The starting design is a 90-residue minibinder with no reliably predicted position on its target, a GNAT family N-acetyltransferase.

Starting design: GKIFNNTIQIDPDKDLPQIFEVLSLELPDGRYGVPVAFDDEKTEKPILTIDPPIIDLVEGVPEEVKVKDYLLTIVKTGDNITVTVTKLKN

Target: MALRPLNSAERALLEHLLSAEFDGAAELRAQLDRTEVVGPWAPGSVSVDLRVDEPGRHTGPSRLAPVGAAVLDEDGEYIGELLLWTDDAGRTLSALEYAWVTDDMPTVLPPVEHIWLV

Predicted starting complex, target first:
């Protein structure tokens, strides 16, 4: 698939997640201007693999960034969470995942206002 | 902290589906979001199958949840939530 830049919804959510206080957050945030979307995890999915524009270096296991992001509906009910995947021992953005708990796969990312940062 | 490390334990003698790591979160109402994602159709991307994945956990007390052909045993211990996945027989 052809790479594309982050769209505005993806950019807004990644900025929000990377505003959390954890080791390496600033370094990951610095990658956003050179981050491209490789493709969705499934047709219509809002979960996407990411690539940071630098020579392919994958020198450590994938891990989740230590940022907790519950997605709440308008009634405050937990309907999913956002997960930020990294490679190279947490140094390189590699995916944005929306893990939903509703009956149907969402096809639209939640707005930042519906994200409860832990 | 309100972010819990999930430790997923799988019976090594079973052909289990791909299970994707997720974070368990203490929710604003004091219950725990424990999403466990399965790929038992080998699609390479998780499909979340717990419904509802909101559990009232008590420190050290196992909670059992059945998901398809699997039994999940969920235990909160300090800053960890351990999910043990066992494939149920036939």
């Amino acid at each position: 698939m052809a790479l594309r830049p982050l769209n505005s919804a993806e950019r807004a959510l990644l900025e929000h997640l990377l505003s959390a206080e954890f080791d390496g957050a600033a370094e990951l945030r610095a990658q956003l201007d050179r981050t491209e979307v490789v493709g969705p995890w499934a047709p219509g999915s809002v979960s996407v693999d990411l690539r940071v524009d630098e020579p392919g270096r994958h020198t450590g296991p994938s891990r989740l960034a230590p940022v907790g992001a519950a997605v709440l509906d308008e009634d405050g009910e937990y309907i999913g969470e956002l997960l930020l995947w990294t490679d190279d021992a947490g140094r390189t953005l590699s995916a944005l995942e929306y893990a939903w708990v509703t009956d149907d796969m969402p096809t639209v990312l939640p707005p930042v206002e519906h994200i409860w940062l832990v | 902290g309100k972010i819990f490390n999930n430790t997923i334990q799988i019976d090594p003698d079973k052909d289990l589906p791909q299970i994707f790591e997720v974070l368990s979160l203490e929710l604003p109402d004091g219950r725990y979001g424990v999403p466990v994602a399965f790929d038992d159709e080998k699609t390479e991307k998780p499909i979340l199958t717990i419904d509802p994945p909101i559990i009232d956990l008590v420190e050290g007390v196992p909670e059992e949840v059945k998901v398809k052909d699997y039994l999940l045993t969920i235990v909160k211990t300090g800053d960890n939530i351990t999910v043990t996945v066992t494939k149920l027989k036939n």

All structures here are predicted, and every binding outcome is computed from them, not measured. Each candidate alters the template, meaning the best binder so far.

## Candidate 1: D51K

Would D51K hurt how this binder sticks to the target?

No, it is predicted to help, and it enters the template. The binder now takes a definite pose, with its loop residue Lys51 against target Val101. Lysine's long hydrocarbon stem may suit valine better than a short carboxylate does.

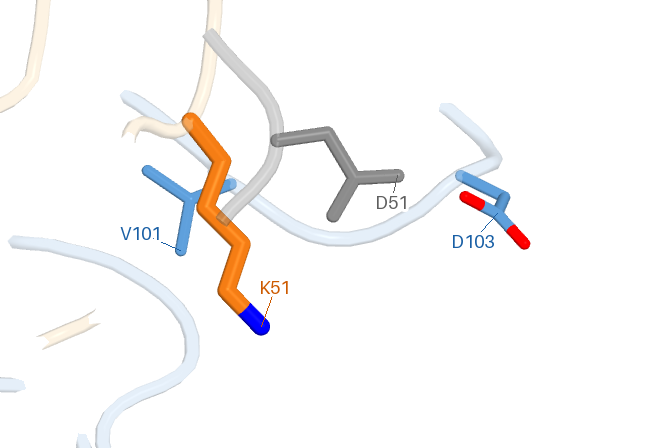
D51K beside target Val101 and Asp103, with the old side chain gray, the new one orange and target residues blue. These views use one predicted model apiece and draw its polar contacts as dashes; a bond that most other predictions lack is treated as absent in the text.

## Candidate 2: K45Q

Does K45Q hurt or help binding?

It hurts predicted binding badly, so the template stands. Binder Lys45, in a loop, lies against target Trp41 and forms a salt bridge with target Asp49. Neutral glutamine cannot supply that charge pair, which may be why no dependable pose remains.

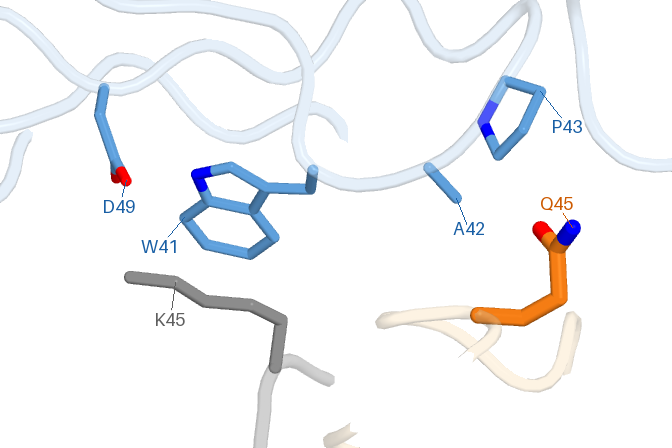
K45Q laid onto the earlier pose, near target Trp41 and Asp49.

## Candidate 3: D39L

Does D39L give better affinity than the template has?

Yes, predicted affinity improves, and the swap is kept. Asp39, on the binder's fourth strand, has no steady partner, whereas leucine meets target Ser62 and Trp85. The pose shifts: binder Ala37 also reaches Trp85, while binder Val22 and Leu23 leave target Leu83. Nonpolar cover for the tryptophan plausibly contributes.

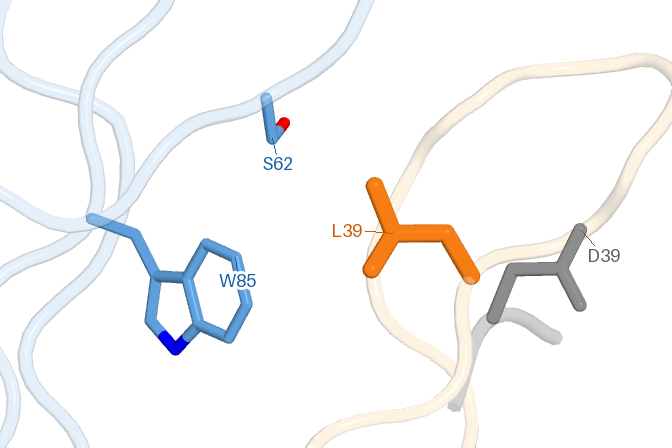
D39L with target Ser62 and Trp85, the old binder laid onto the new pose.

## Candidate 4: P28V/P52R

Would P28V/P52R weaken the binder's hold?

Yes, it is predicted to hurt severely, and the pair is dropped. In the template's loops, Pro28 rests on target Trp116 and Pro52 grazes target Val101. The variant has no reliable pose; losing either rigid proline could be responsible.

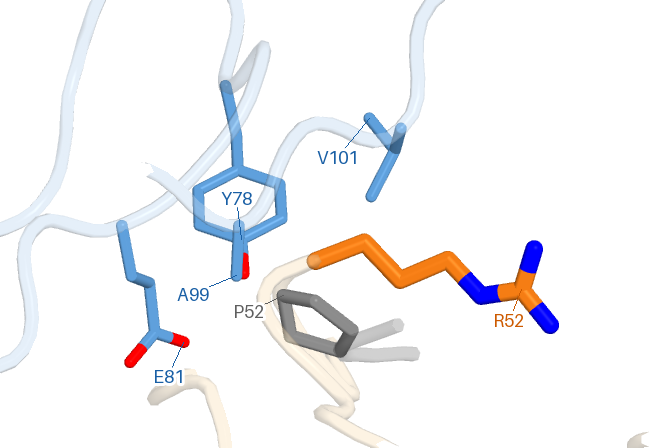
P52R laid onto the earlier pose, near target Tyr78, Glu81 and Val101.

## Candidate 5: P28V/R31N

Is P28V/R31N a help or a hindrance to binding?

It is a major hindrance in the prediction, and neither swap stays. Binder Pro28 is replaced again, now alongside third-strand Arg31, which only brushes target Glu77. The pose again becomes uncertain. Suspicion falls on the shared P28V, though it is not tested alone.

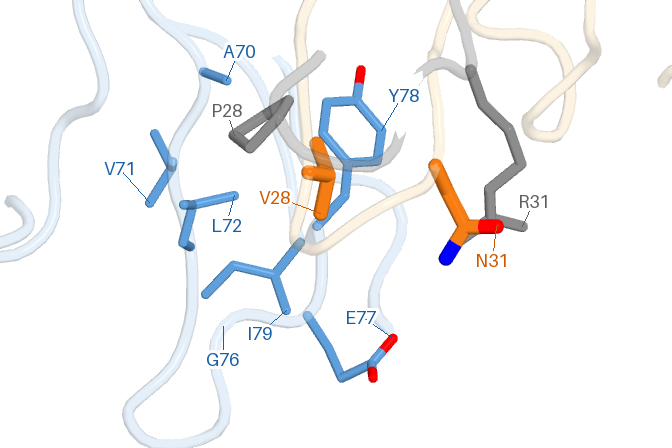
P28V/R31N laid onto the earlier pose, near target Leu72, Glu77 and Tyr78.

## Candidate 6: E26A/P28D

Does E26A/P28D improve on the template's affinity?

No, computed affinity is far poorer, and the template is unchanged. Glu26, on the binder's second strand, skims target Trp116 and Val118. No convincing pose survives the swaps. Aspartate may be a poor substitute for proline against Trp116, but the two effects cannot be separated.

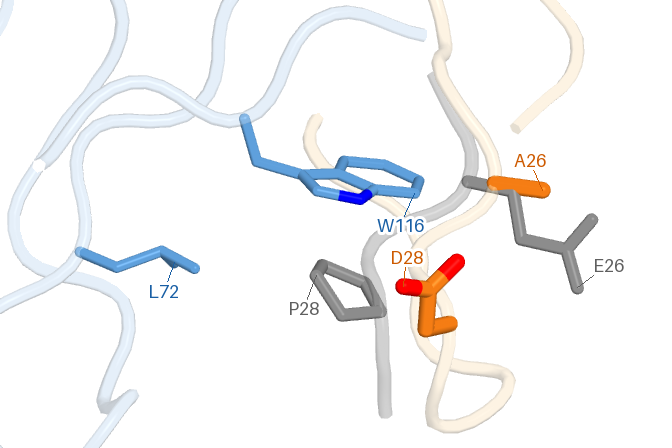
E26A/P28D laid onto the earlier pose, near target Leu72 and Trp116.

## Candidate 7: K51A/I54K

Would K51A/I54K hurt how the binder sticks?

No, it is predicted to help greatly, and both swaps carry forward. Binder Lys51, by now against target Trp100, becomes an alanine that hardly reaches it. At binder loop position 54, lysine keeps isoleucine's contact with target Tyr78 and adds a salt bridge to target Glu77. Binder Leu25 and Thr49 gain contacts too. The bridge is a plausible contributor, though neither swap is isolated.

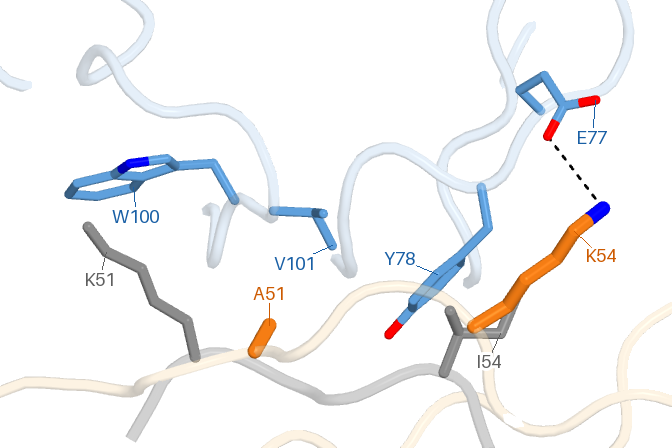
K51A/I54K with target Glu77, Tyr78, Trp100 and Val101.

## Candidate 8: L25E/E44D

Does L25E/E44D hurt or help binding?

Neither, by prediction, so the template stays. On the binder's second strand, Glu25 gives up some of leucine's packing and approaches the like charge of target Glu81, but hydrogen-bonds to the backbone of target Ala69 and Ala70. Binder loop residue Asp44 retains glutamate's contacts with target Pro61 and Ser62, adding a hydrogen bond to the latter. Gains and losses may cancel.

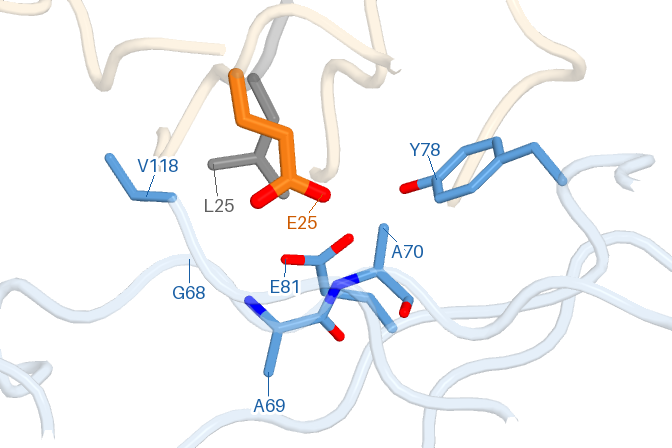
L25E with target Gly68, Ala69, Ala70 and Glu81.

## Candidate 9: L27I

Does L27I give better affinity than the template has?

No, modelled affinity is about equal, and leucine stays. Either side chain reaches target Tyr78 from the binder's second strand, as befits their similar size and chemistry. New contacts from binder Leu23 to target Leu64 and Val67 bring no evident benefit.

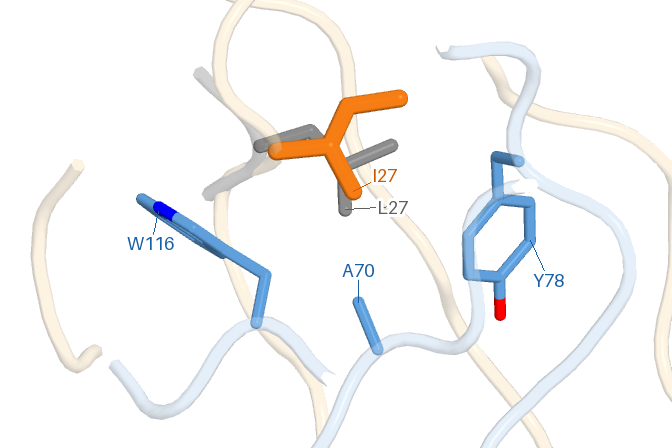
L27I with target Ala70, Tyr78 and Trp116.

## Candidate 10: A51G/K54Q

Would A51G/K54Q loosen the binder's grip?

No, it is expected to tighten it, and this becomes the template. Binder Gln54 trades the salt bridge for hydrogen bonds to the backbone of target Gly76 and Tyr78, while lying against Glu77 and Tyr78. Binder Gly51, like alanine, scarcely touches the target. The pose shifts, bringing binder Phe20 onto target Trp41, Trp85 and Glu97 as binder Ala37 leaves Trp85. Either swap could drive the gain.

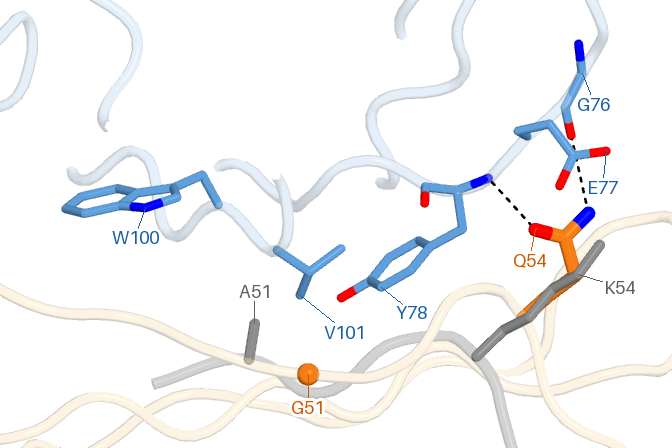
A51G/K54Q with target Gly76, Glu77, Tyr78 and Val101.

## Candidate 11: P28I

Does P28I help binding or harm it?

It harms predicted binding greatly, so proline stays. Binder Pro28 nestles against target Leu72 and Trp116, while isoleucine finds no stable contact, and binder Ile3 and Gln54 lose contacts too. This lone swap suggests that proline's shape or backbone restraint matters beyond its being nonpolar.

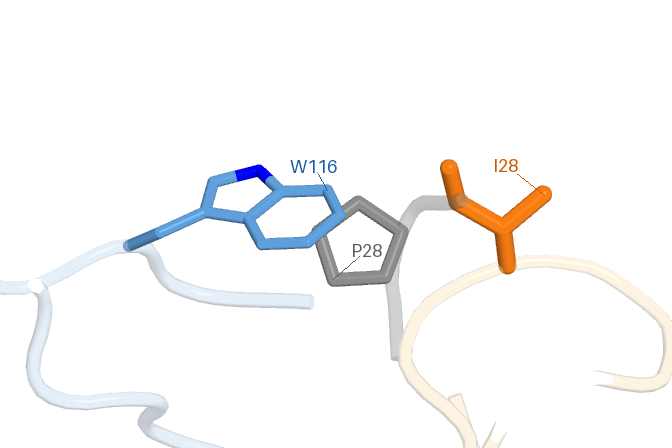
P28I with target Trp116, the old binder laid onto the new pose.

## Candidate 12: K2I/E26I

Does K2I/E26I raise affinity above the template's?

No, predicted affinity is poorer, and both are discarded. On the binder's first strand, Lys2 grazes target Val118, whereas Ile2 settles on target Val67 and Gly68. Binder position 26 remains peripheral. However, binder Ile3 loses target Gly68 and Val118, and binder Val22 loses target Leu83, so the new packing may displace more useful contacts.

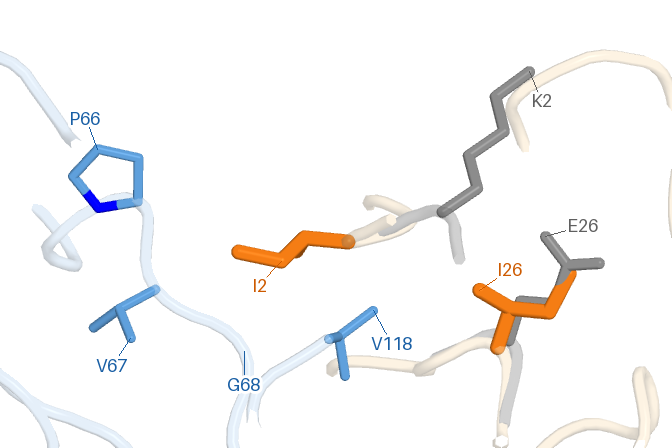
K2I/E26I with target Val67, Gly68 and Val118, the old binder laid onto the new pose.

## Candidate 13: P53H

Would P53H hurt how the binder sticks?

Yes, it is predicted to hurt badly and is not kept. Binder loop residue Pro53 only brushes target Glu77 and Tyr78, yet histidine leaves no trustworthy pose. Such light contacts do not explain the loss; proline may help position neighbouring Gln54.

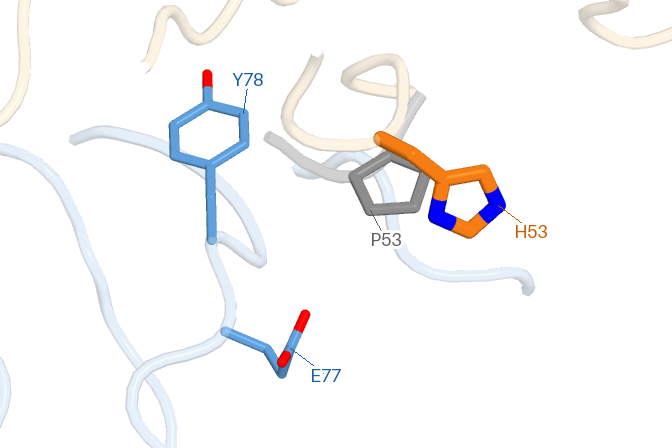
P53H laid onto the earlier pose, near target Glu77 and Tyr78.

## Candidate 14: P28V/P46W

Does P28V/P46W hurt or help binding?

It hurts computed binding severely, and the template stands. The binder gives up Pro28 along with Pro46, a loop residue resting on target Trp41, and cannot be placed reliably. Tryptophan may be too bulky there, but losing Pro28 could suffice.

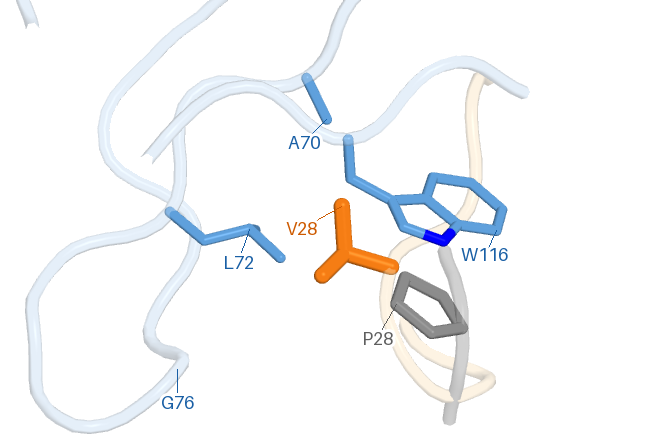
P28V laid onto the earlier pose, near target Leu72 and Trp116.

## Candidate 15: Q54R

Does Q54R give better affinity than the template has?

No, expected affinity is poorer, so glutamine stays. Binder Arg54 keeps the hydrogen bond to target Gly76 but loses the one to Tyr78, along with the packing against Glu77 and Tyr78. Fit to this target loop seems to matter more than positive charge.

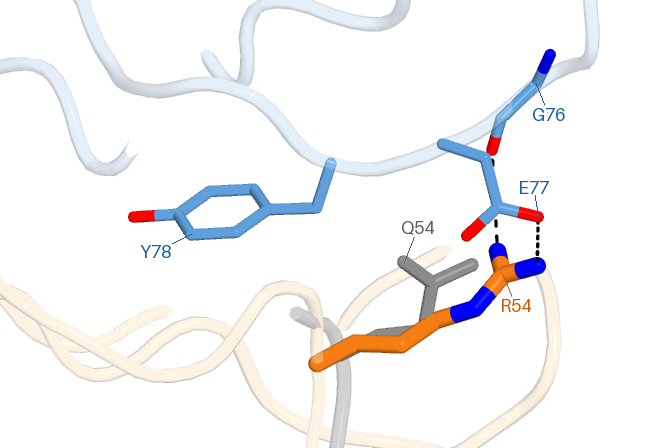
Q54R with target Gly76, Glu77 and Tyr78.

## Candidate 16: L27M

Would L27M weaken the binder's hold?

Yes, it is predicted to hurt and is set aside. Binder Met27 keeps target Tyr78 and also reaches target Ala70, but binder Pro28 loses target Leu72. The longer side chain may nudge the adjoining loop away.

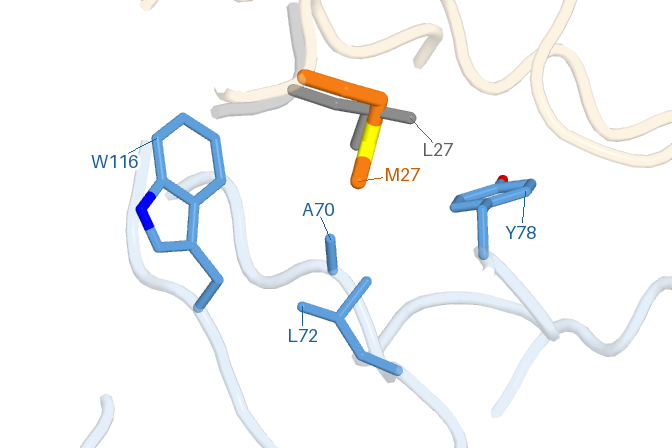
L27M with target Ala70, Leu72, Tyr78 and Trp116.

## Candidate 17: G33W

Is G33W a help or a hindrance to binding?

It is a large predicted hindrance, so glycine stays. Gly33, on the binder's third strand, sits just within reach of target Tyr78. Tryptophan meets target Glu81 in a shifted pose, where binder Ile3 and Glu21 find new partners, but Ile3 loses target Gly68 and Val118, and binder Phe20 loses target Trp41. The large ring probably forces this rearrangement.

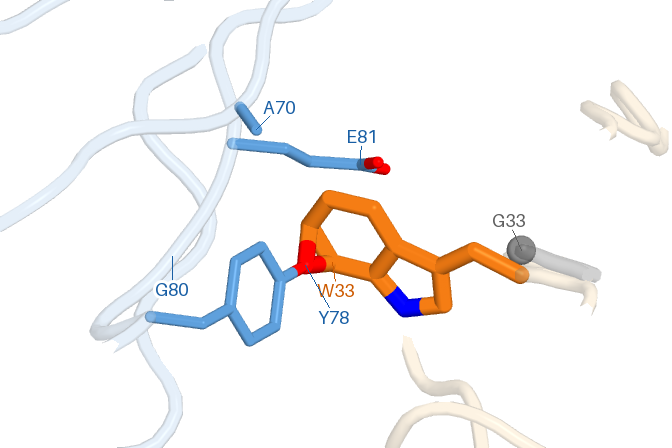
G33W with target Tyr78 and Glu81, the old binder laid onto the new pose.

## Candidate 18: L23A/P28K

Does L23A/P28K improve on the template's affinity?

No, modelled affinity is poorer, and neither is adopted. Binder loop residue Leu23 lies against target Leu64 and Leu83, and its backbone hydrogen-bonds to target Glu81; alanine merely grazes them. Binder Lys28 keeps target Trp116 but not Leu72. Both swaps thin the nonpolar packing, so both may contribute.

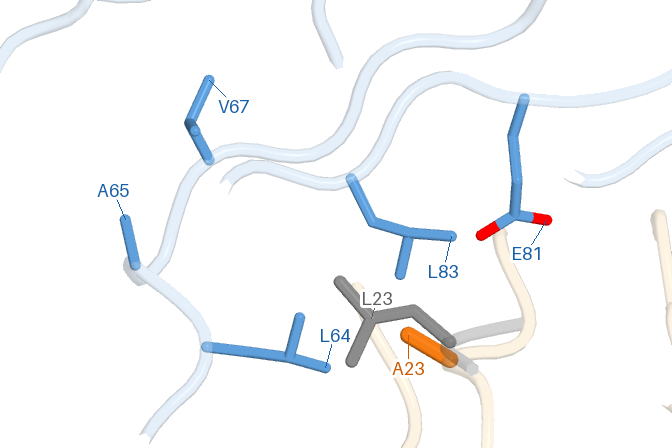
L23A with target Leu64, Glu81 and Leu83.

## What this target wants

The best design is candidate 10, which differs from the start by D39L/D51G/I54Q and is predicted to bind far better.

Final design: GKIFNNTIQIDPDKDLPQIFEVLSLELPDGRYGVPVAFLDEKTEKPILTIGPPQIDLVEGVPEEVKVKDYLLTIVKTGDNITVTVTKLKN

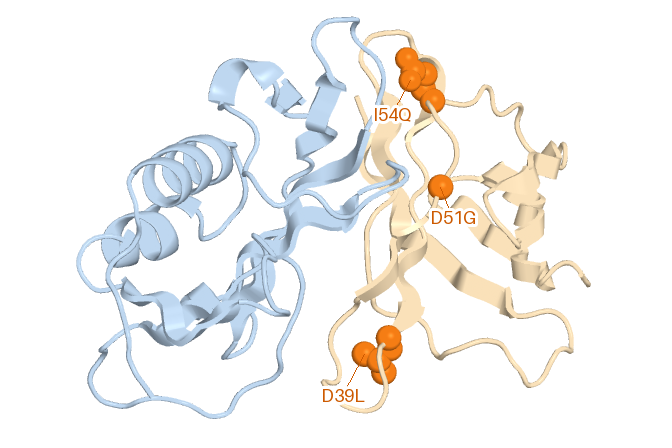
The final complex, with the target pale blue, the binder pale orange and side chains that differ from the start as orange spheres.

The predictions favor broad nonpolar cover. Binder Phe20 supplies an aromatic ring for target Trp41 and Trp85, and binder Leu23 covers target Leu64 and Leu83. Binder Ile3 and Leu25 gather around target Gly68 and Val118, while leucine or isoleucine at binder position 27 suits target Tyr78. Binder Pro28 fits target Leu72 and Trp116, and binder Pro46 meets target Trp41.

The favored polar anchors are binder Lys45, paired with target Asp49, and binder Gln54, bonded to the backbone of target Gly76 and Tyr78. Leucine is preferred to aspartate at binder position 39, although it has no steady contact in the final pose, and position 51 can be small.

The predictions argue against replacing binder Pro28, neutralizing Lys45, or putting histidine at 53, arginine at 54, methionine at 27 or tryptophan at 33. A new contact is worth judging by what it displaces elsewhere.